# Minibinder design against a bacterial HTH HARE-type domain-containing protein

Target sequence: MTLHEAIIKLLKEKGTPMTTTEIANALNENKWYLKKDKSEITPFQIHGRTKNYDKLFRRLGNTVYLVTD

Starting binder sequence: SIAELMAELRAEIESLIELIKSSNVTDEDLAMYNEFINLGRSLLKKAERVKKEGSKDEKAEVKEILRQARNAFIDLKEEQEAKNQ

All structures and binding outcomes here are computed predictions, and none has been tested by experiment.

1. The first candidate changes binder Phe36 to Ile and Ala72 to Asn. Both original residues rest against target Phe44, and Phe36 also meets target Asn62. Predicted affinity comes out far behind that of the starting sequence, which remains the working design. No reliable bound arrangement emerges. Losing an aromatic ring and adding a polar amide could each disturb the packing around target Phe44.

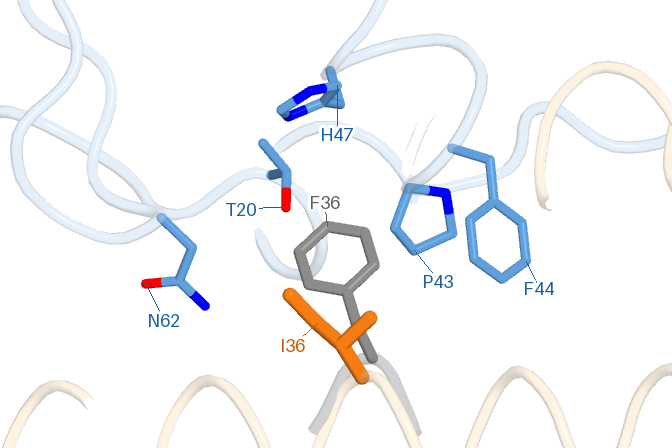
Phe36 to Ile, overlaid on the earlier design's pose, with the old side chain in gray, the new one in orange, and target Thr20, Pro43, Phe44, His47 and Asn62 in blue. Dashes in these pictures mark polar contacts in a single prediction; some don't hold up in repeat predictions, and the text doesn't count them.

2. Binder Glu28, which lies against target Leu60, goes to Ala, and Glu61, against target Ser39, goes to Asn. In silico this looks like a wash, and neither change is kept. Ala28 has no stable contact, while Asn61 meets target Asp37 and hydrogen-bonds to target Ser39. Binder Phe73 gains contact with target Phe44, but binder Gln68 loses its hydrogen bond to target Thr42. The gains and losses may cancel.

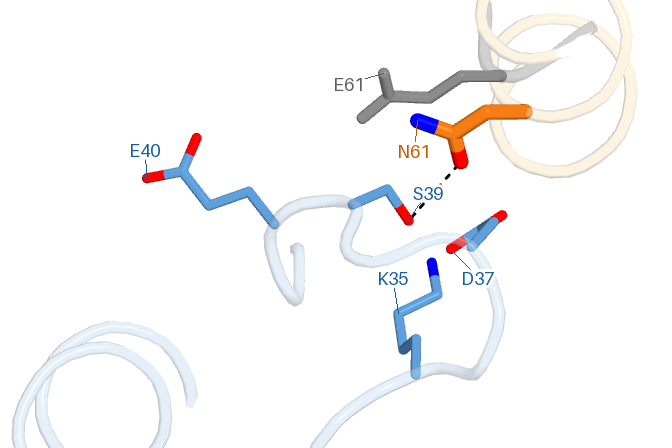
Glu61 to Asn, with target Lys35, Asp37, Ser39 and Glu40.

3. This candidate changes Asp29 to Pro and Ile65 to Leu. Asp29 only grazes target Gly61, while Ile65 sits against target Thr42. Compared with the working design, it shows a loss of predicted affinity and is dropped. Pro29 makes no lasting contact, Leu65 hardly reaches target Thr42, and binder Gln68 loses its hydrogen bond there. Proline may strain helix 2, though looser packing could also contribute.

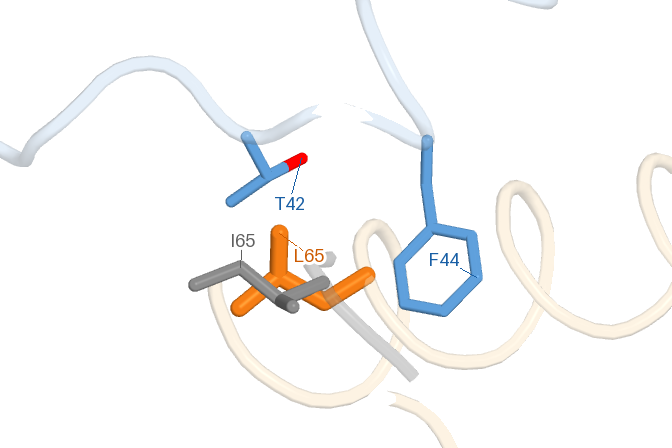
Ile65 to Leu, with target Thr42 and Phe44.

4. The only change is Glu35 to Asp, at a residue that hydrogen-bonds to target Thr21 and Asn62. With it in the sequence, affinity is predicted to be about the same, and Glu35 stays. The shorter side chain keeps only the bond to target Asn62, suggesting that the other adds little.

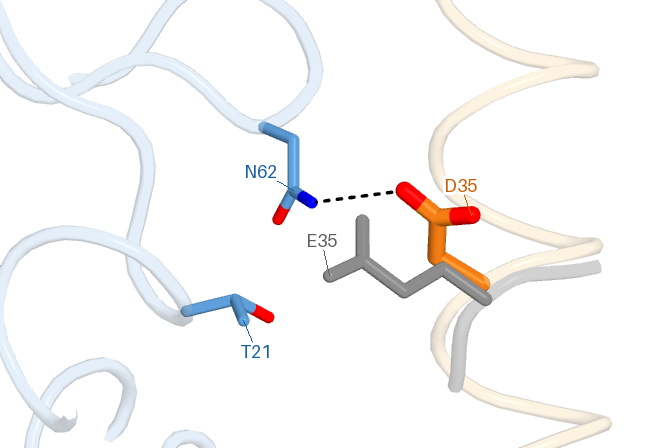
Glu35 to Asp, with target Thr21 and Asn62.

5. Met32 to Asn is paired with Gln68 to Gly. Met32 covers target Gly61 and Asn62, while Gln68 hydrogen-bonds to target Thr42 and leans on target Gln45. When both are applied, binding is expected to weaken sharply, so the working design stands. The binder cannot be placed with confidence. Plausible causes are the loss of methionine's nonpolar surface and a glycine that removes contacts and loosens helix 3.

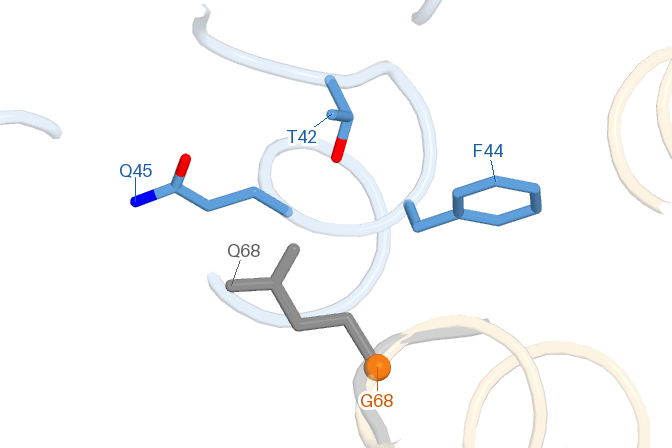
Gln68 to Gly, overlaid on the earlier design's pose, with target Thr42, Phe44 and Gln45.

6. The changes are Glu53 to Asp and Gln68 to Glu. Glu53 has no regular target partner, whereas Gln68 engages target Thr42 and Gln45. Predicted affinity comes out ahead, and this becomes the working design. Glu68 keeps those contacts and adds a salt bridge to target Lys35. Binder Phe36 also gains contact with target Pro43, and binder Leu76 with target His47. Asp53 remains off the interface, so the new charge pair is the likelier cause, although it is not tested alone.

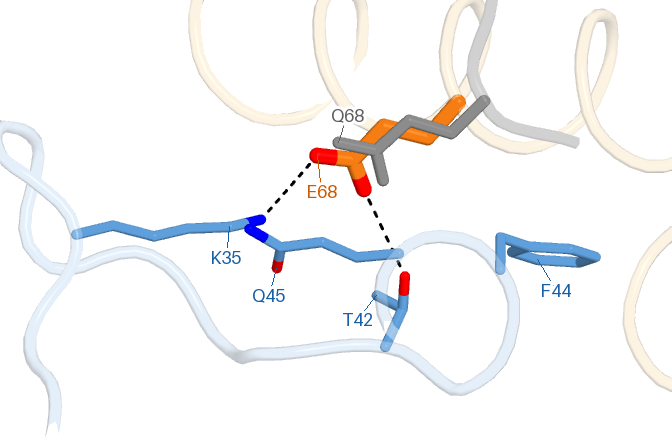
Gln68 to Glu, with target Lys35, Thr42, Phe44 and Gln45.

7. Glu35 to Asp now comes with Leu39 to Lys. Glu35 bonds to target Thr21 and Asn62, and Leu39 lies over target Pro43 and Phe44. Computationally this looks like a downgrade, and it is set aside. Asp35 again bonds only to target Asn62, while Lys39 keeps leucine's partners. Since Asp35 alone is about neutral in candidate 4, the probable cost is a charge on a nonpolar patch.

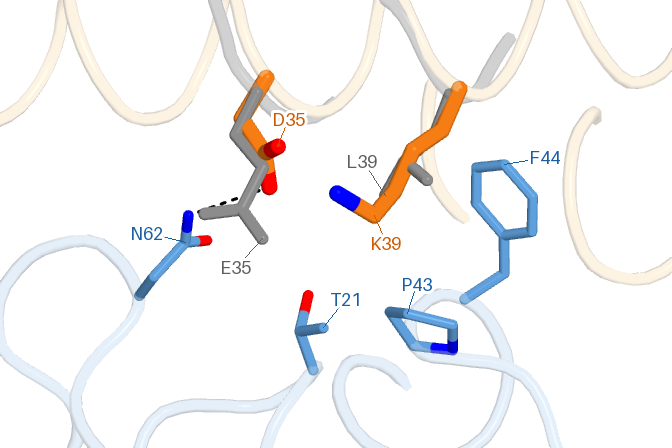
Leu39 to Lys and Glu35 to Asp, with target Thr21, Pro43, Phe44 and Asn62.

8. This candidate takes Glu68 to Val and Phe73 to Trp. Glu68 engages target Lys35, Thr42 and Gln45, and Phe73 just brushes target Phe44. Relative to the working design, it shows a large loss of predicted affinity and is discarded. No dependable complex is obtained. Valine cannot make glutamate's polar bonds, and tryptophan may crowd its neighbors, but their effects cannot be separated.

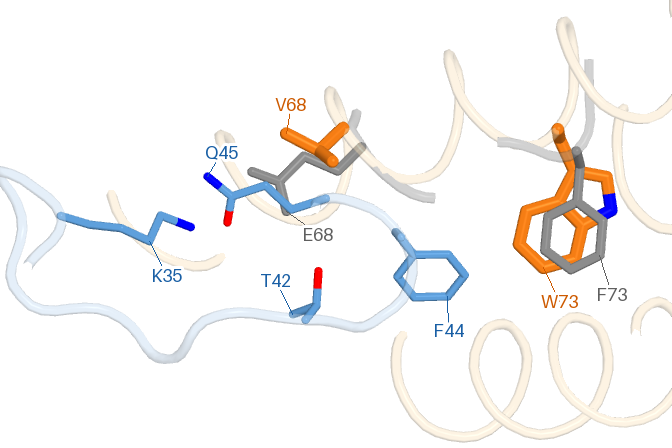
Glu68 to Val and Phe73 to Trp, with target Lys35, Thr42, Phe44 and Gln45.

9. Binder Phe73, at the fringe of target Phe44, goes to Leu, and Leu76, against target His47, goes to Glu. Once both are in, predicted affinity is far lower, and neither is kept. Leu73 loses touch with the target, while Glu76 hydrogen-bonds to target His47 and forms a salt bridge with target Arg59. However, binder Phe36 leaves target Pro43, and binder Asp75 loses its salt bridge to target Lys51. The new polar bonds apparently cannot offset these losses and the reduced nonpolar bulk.

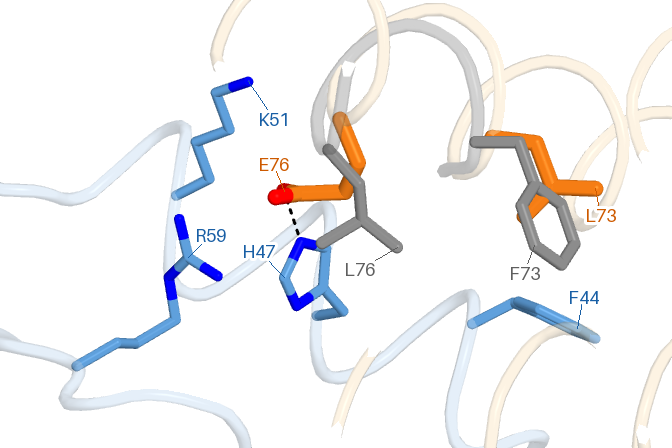
Leu76 to Glu and Phe73 to Leu, with target Phe44, His47, Lys51 and Arg59.

10. Glu28 to Val accompanies Leu43 to Val. Glu28 rests on target Leu60, and Leu43 skims target Phe44. With both applied, modelled binding persists about unchanged, and the working design stays. Each valine reproduces its predecessor's contact, suggesting some tolerance at these positions.

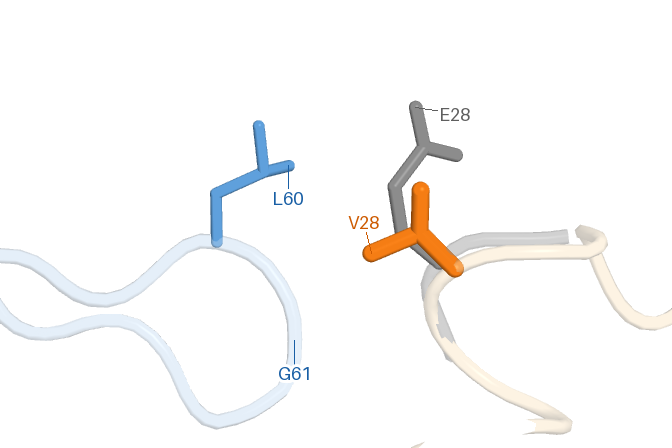
Glu28 to Val, with target Leu60 and Gly61.

11. The changes are Ile65 to Thr and Ala72 to Val, at residues touching target Thr42 and Phe44 respectively. Set against the working design, predicted affinity comes out ahead, and both are carried forward. Val72 spans target Phe44 and His47, while Thr65 only grazes target Thr42 and Phe44. Binder Glu68 loses its salt bridge and hydrogen bond, and binder Leu76 leaves target His47. Fuller packing at position 72 may outweigh these losses.

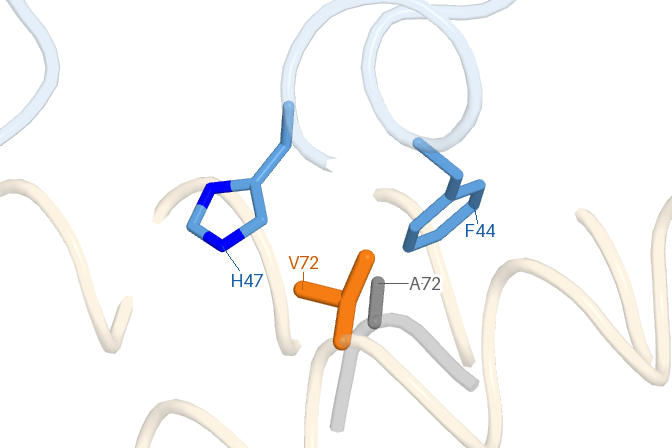
Ala72 to Val, with target Phe44 and His47.

12. Met32 to Leu alters the side chain covering target Gly61 and Asn62. Checked in silico, it looks like a step down, so Met32 is retained. Leu32 has the same partners, but binder Phe36 loses contact with target Asn62. Branched leucine may fit this surface less well than flexible methionine.

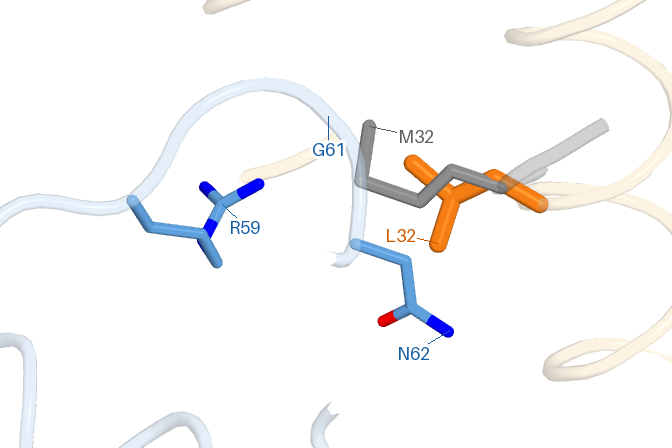
Met32 to Leu, with target Arg59, Gly61 and Asn62.

13. Binder Asp53, which has no stable target contact, goes to Ser, and Val72, on target Phe44 and His47, returns to Ala. The candidate shows a loss of predicted affinity and is not adopted. Ala72 meets target His47 but not Phe44, although binder Glu68 now reaches target Phe44 and binder Asp75 hydrogen-bonds to target His47. Together with candidate 11, this points to the value of valine's bulk, though both comparisons include a second change.

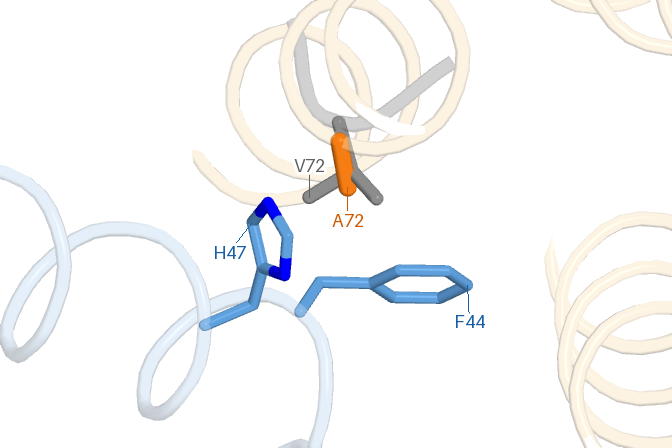
Val72 to Ala, with target Phe44 and His47.

14. Gly40 to Ser changes a helix 2 residue that scarcely reaches target Phe44. Once it is in the sequence, predicted affinity is higher, and Ser40 joins the working design. Its own contact remains marginal, but binder Leu43 settles onto target Phe44, and binder Asp75 gains a hydrogen bond to target His47 and a salt bridge to target Arg59. The benefit seems indirect, perhaps from a steadier or slightly shifted helix.

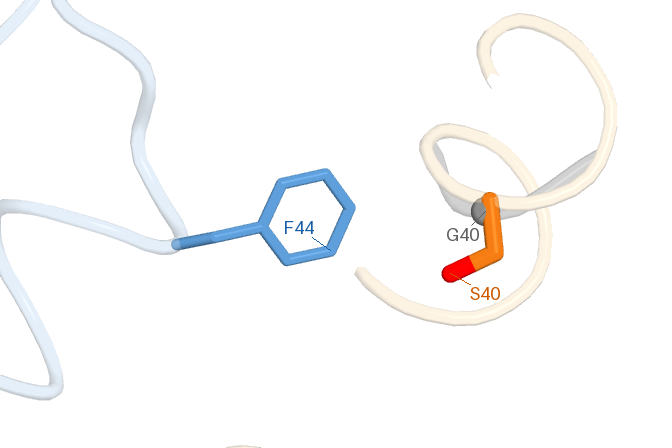
Gly40 to Ser, with target Phe44.

15. This candidate changes Glu61 to Lys and Glu79 to Ser. Glu61 touches target Ser39 and sits near the like charge of target Asp37, while Glu79 forms a salt bridge with target Arg59. When both are applied, binding is expected to strengthen, and they are kept. Lys61 lies against target Asp37 and Ser39 and hydrogen-bonds to the backbone of the former. Binder Thr65 closes on target Phe44, and binder Glu68 regains its bond to target Thr42. Ser79 merely brushes target Lys51, and neither it nor binder Asp75 pairs with target Arg59. Relief of charge repulsion plausibly outweighs that cost.

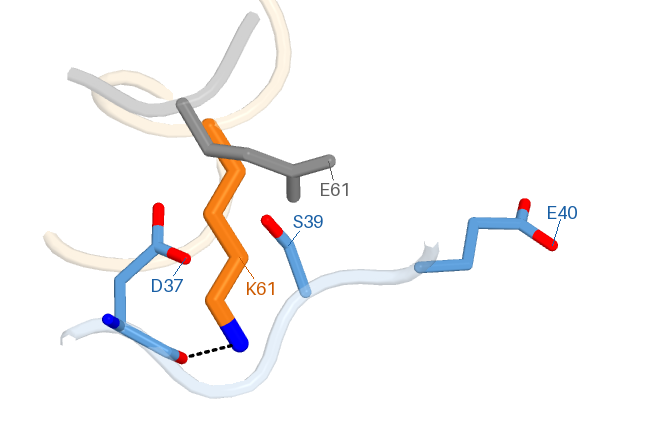
Glu61 to Lys, with target Asp37, Ser39 and Glu40.

16. Met32 to Tyr is combined with Leu39 to Met. Met32 contacts target Gly61 and Asn62, and Leu39 contacts target Pro43 and Phe44. Predicted affinity comes out far behind, and both changes are dropped. Tyr32 additionally reaches target Thr20, His47 and Arg59, hydrogen-bonding to the histidine, but Met39 misses target Phe44. Binder Glu28 also leaves target Leu60, and binder Phe36 leaves target Asn62. The large ring may gain its contacts by displacing more useful packing.

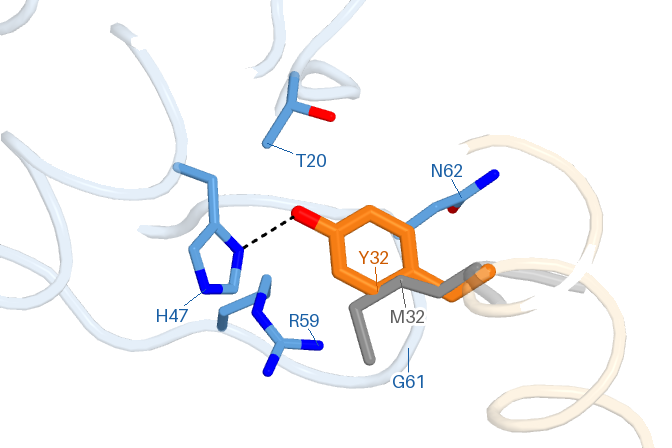
Met32 to Tyr, with target Thr20, His47, Arg59, Gly61 and Asn62.

The best design overall is candidate 15, which has a confidently modelled interface and is predicted to bind far better than the start. It carries Gly40 to Ser, Glu53 to Asp, Glu61 to Lys, Ile65 to Thr, Gln68 to Glu, Ala72 to Val and Glu79 to Ser.

Final binder sequence: SIAELMAELRAEIESLIELIKSSNVTDEDLAMYNEFINLSRSLLKKAERVKKDGSKDEKAKVKETLREARNVFIDLKESQEAKNQ

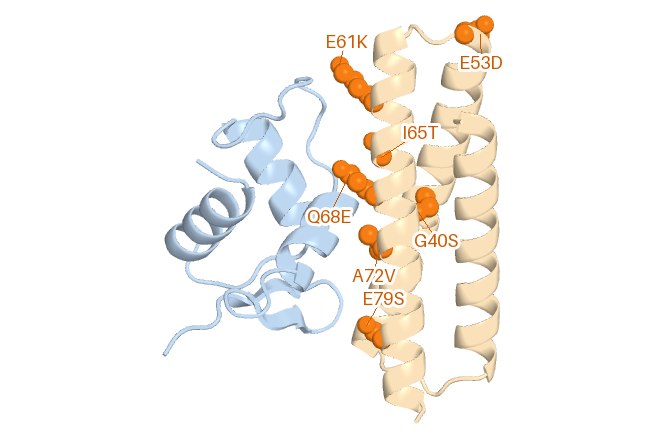
The final complex, with the target in pale blue, the binder in pale orange, and side chains that differ from the start as orange spheres.

The predictions favor a largely nonpolar cradle around target Phe44, built from binder Phe36, Leu39 and Leu43 on helix 2 and Thr65, Ala69 and Val72 on helix 3. The preferred pattern is an aromatic ring at 36, leucine at 39 and valine at 72, where it also reaches target His47. Single changes support serine over glycine at 40 and methionine over leucine at 32.

Around this center, the predictions favor complementary polar groups: binder Lys61 beside target Asp37, binder Glu68 with target Lys35 and Thr42, and binder Asp75 with target His47 and Lys51. Binder position 35 accepts either acid as a partner for target Asn62, and position 28 appears tolerant. On evidence from paired changes, the things to avoid are charge at binder positions 39 and 76, asparagine at 32 or 72, a bulky ring at 32, proline or glycine introduced into the helices, and replacement of Phe73. Extra polar bonds are not predicted to help when the existing packing suffers.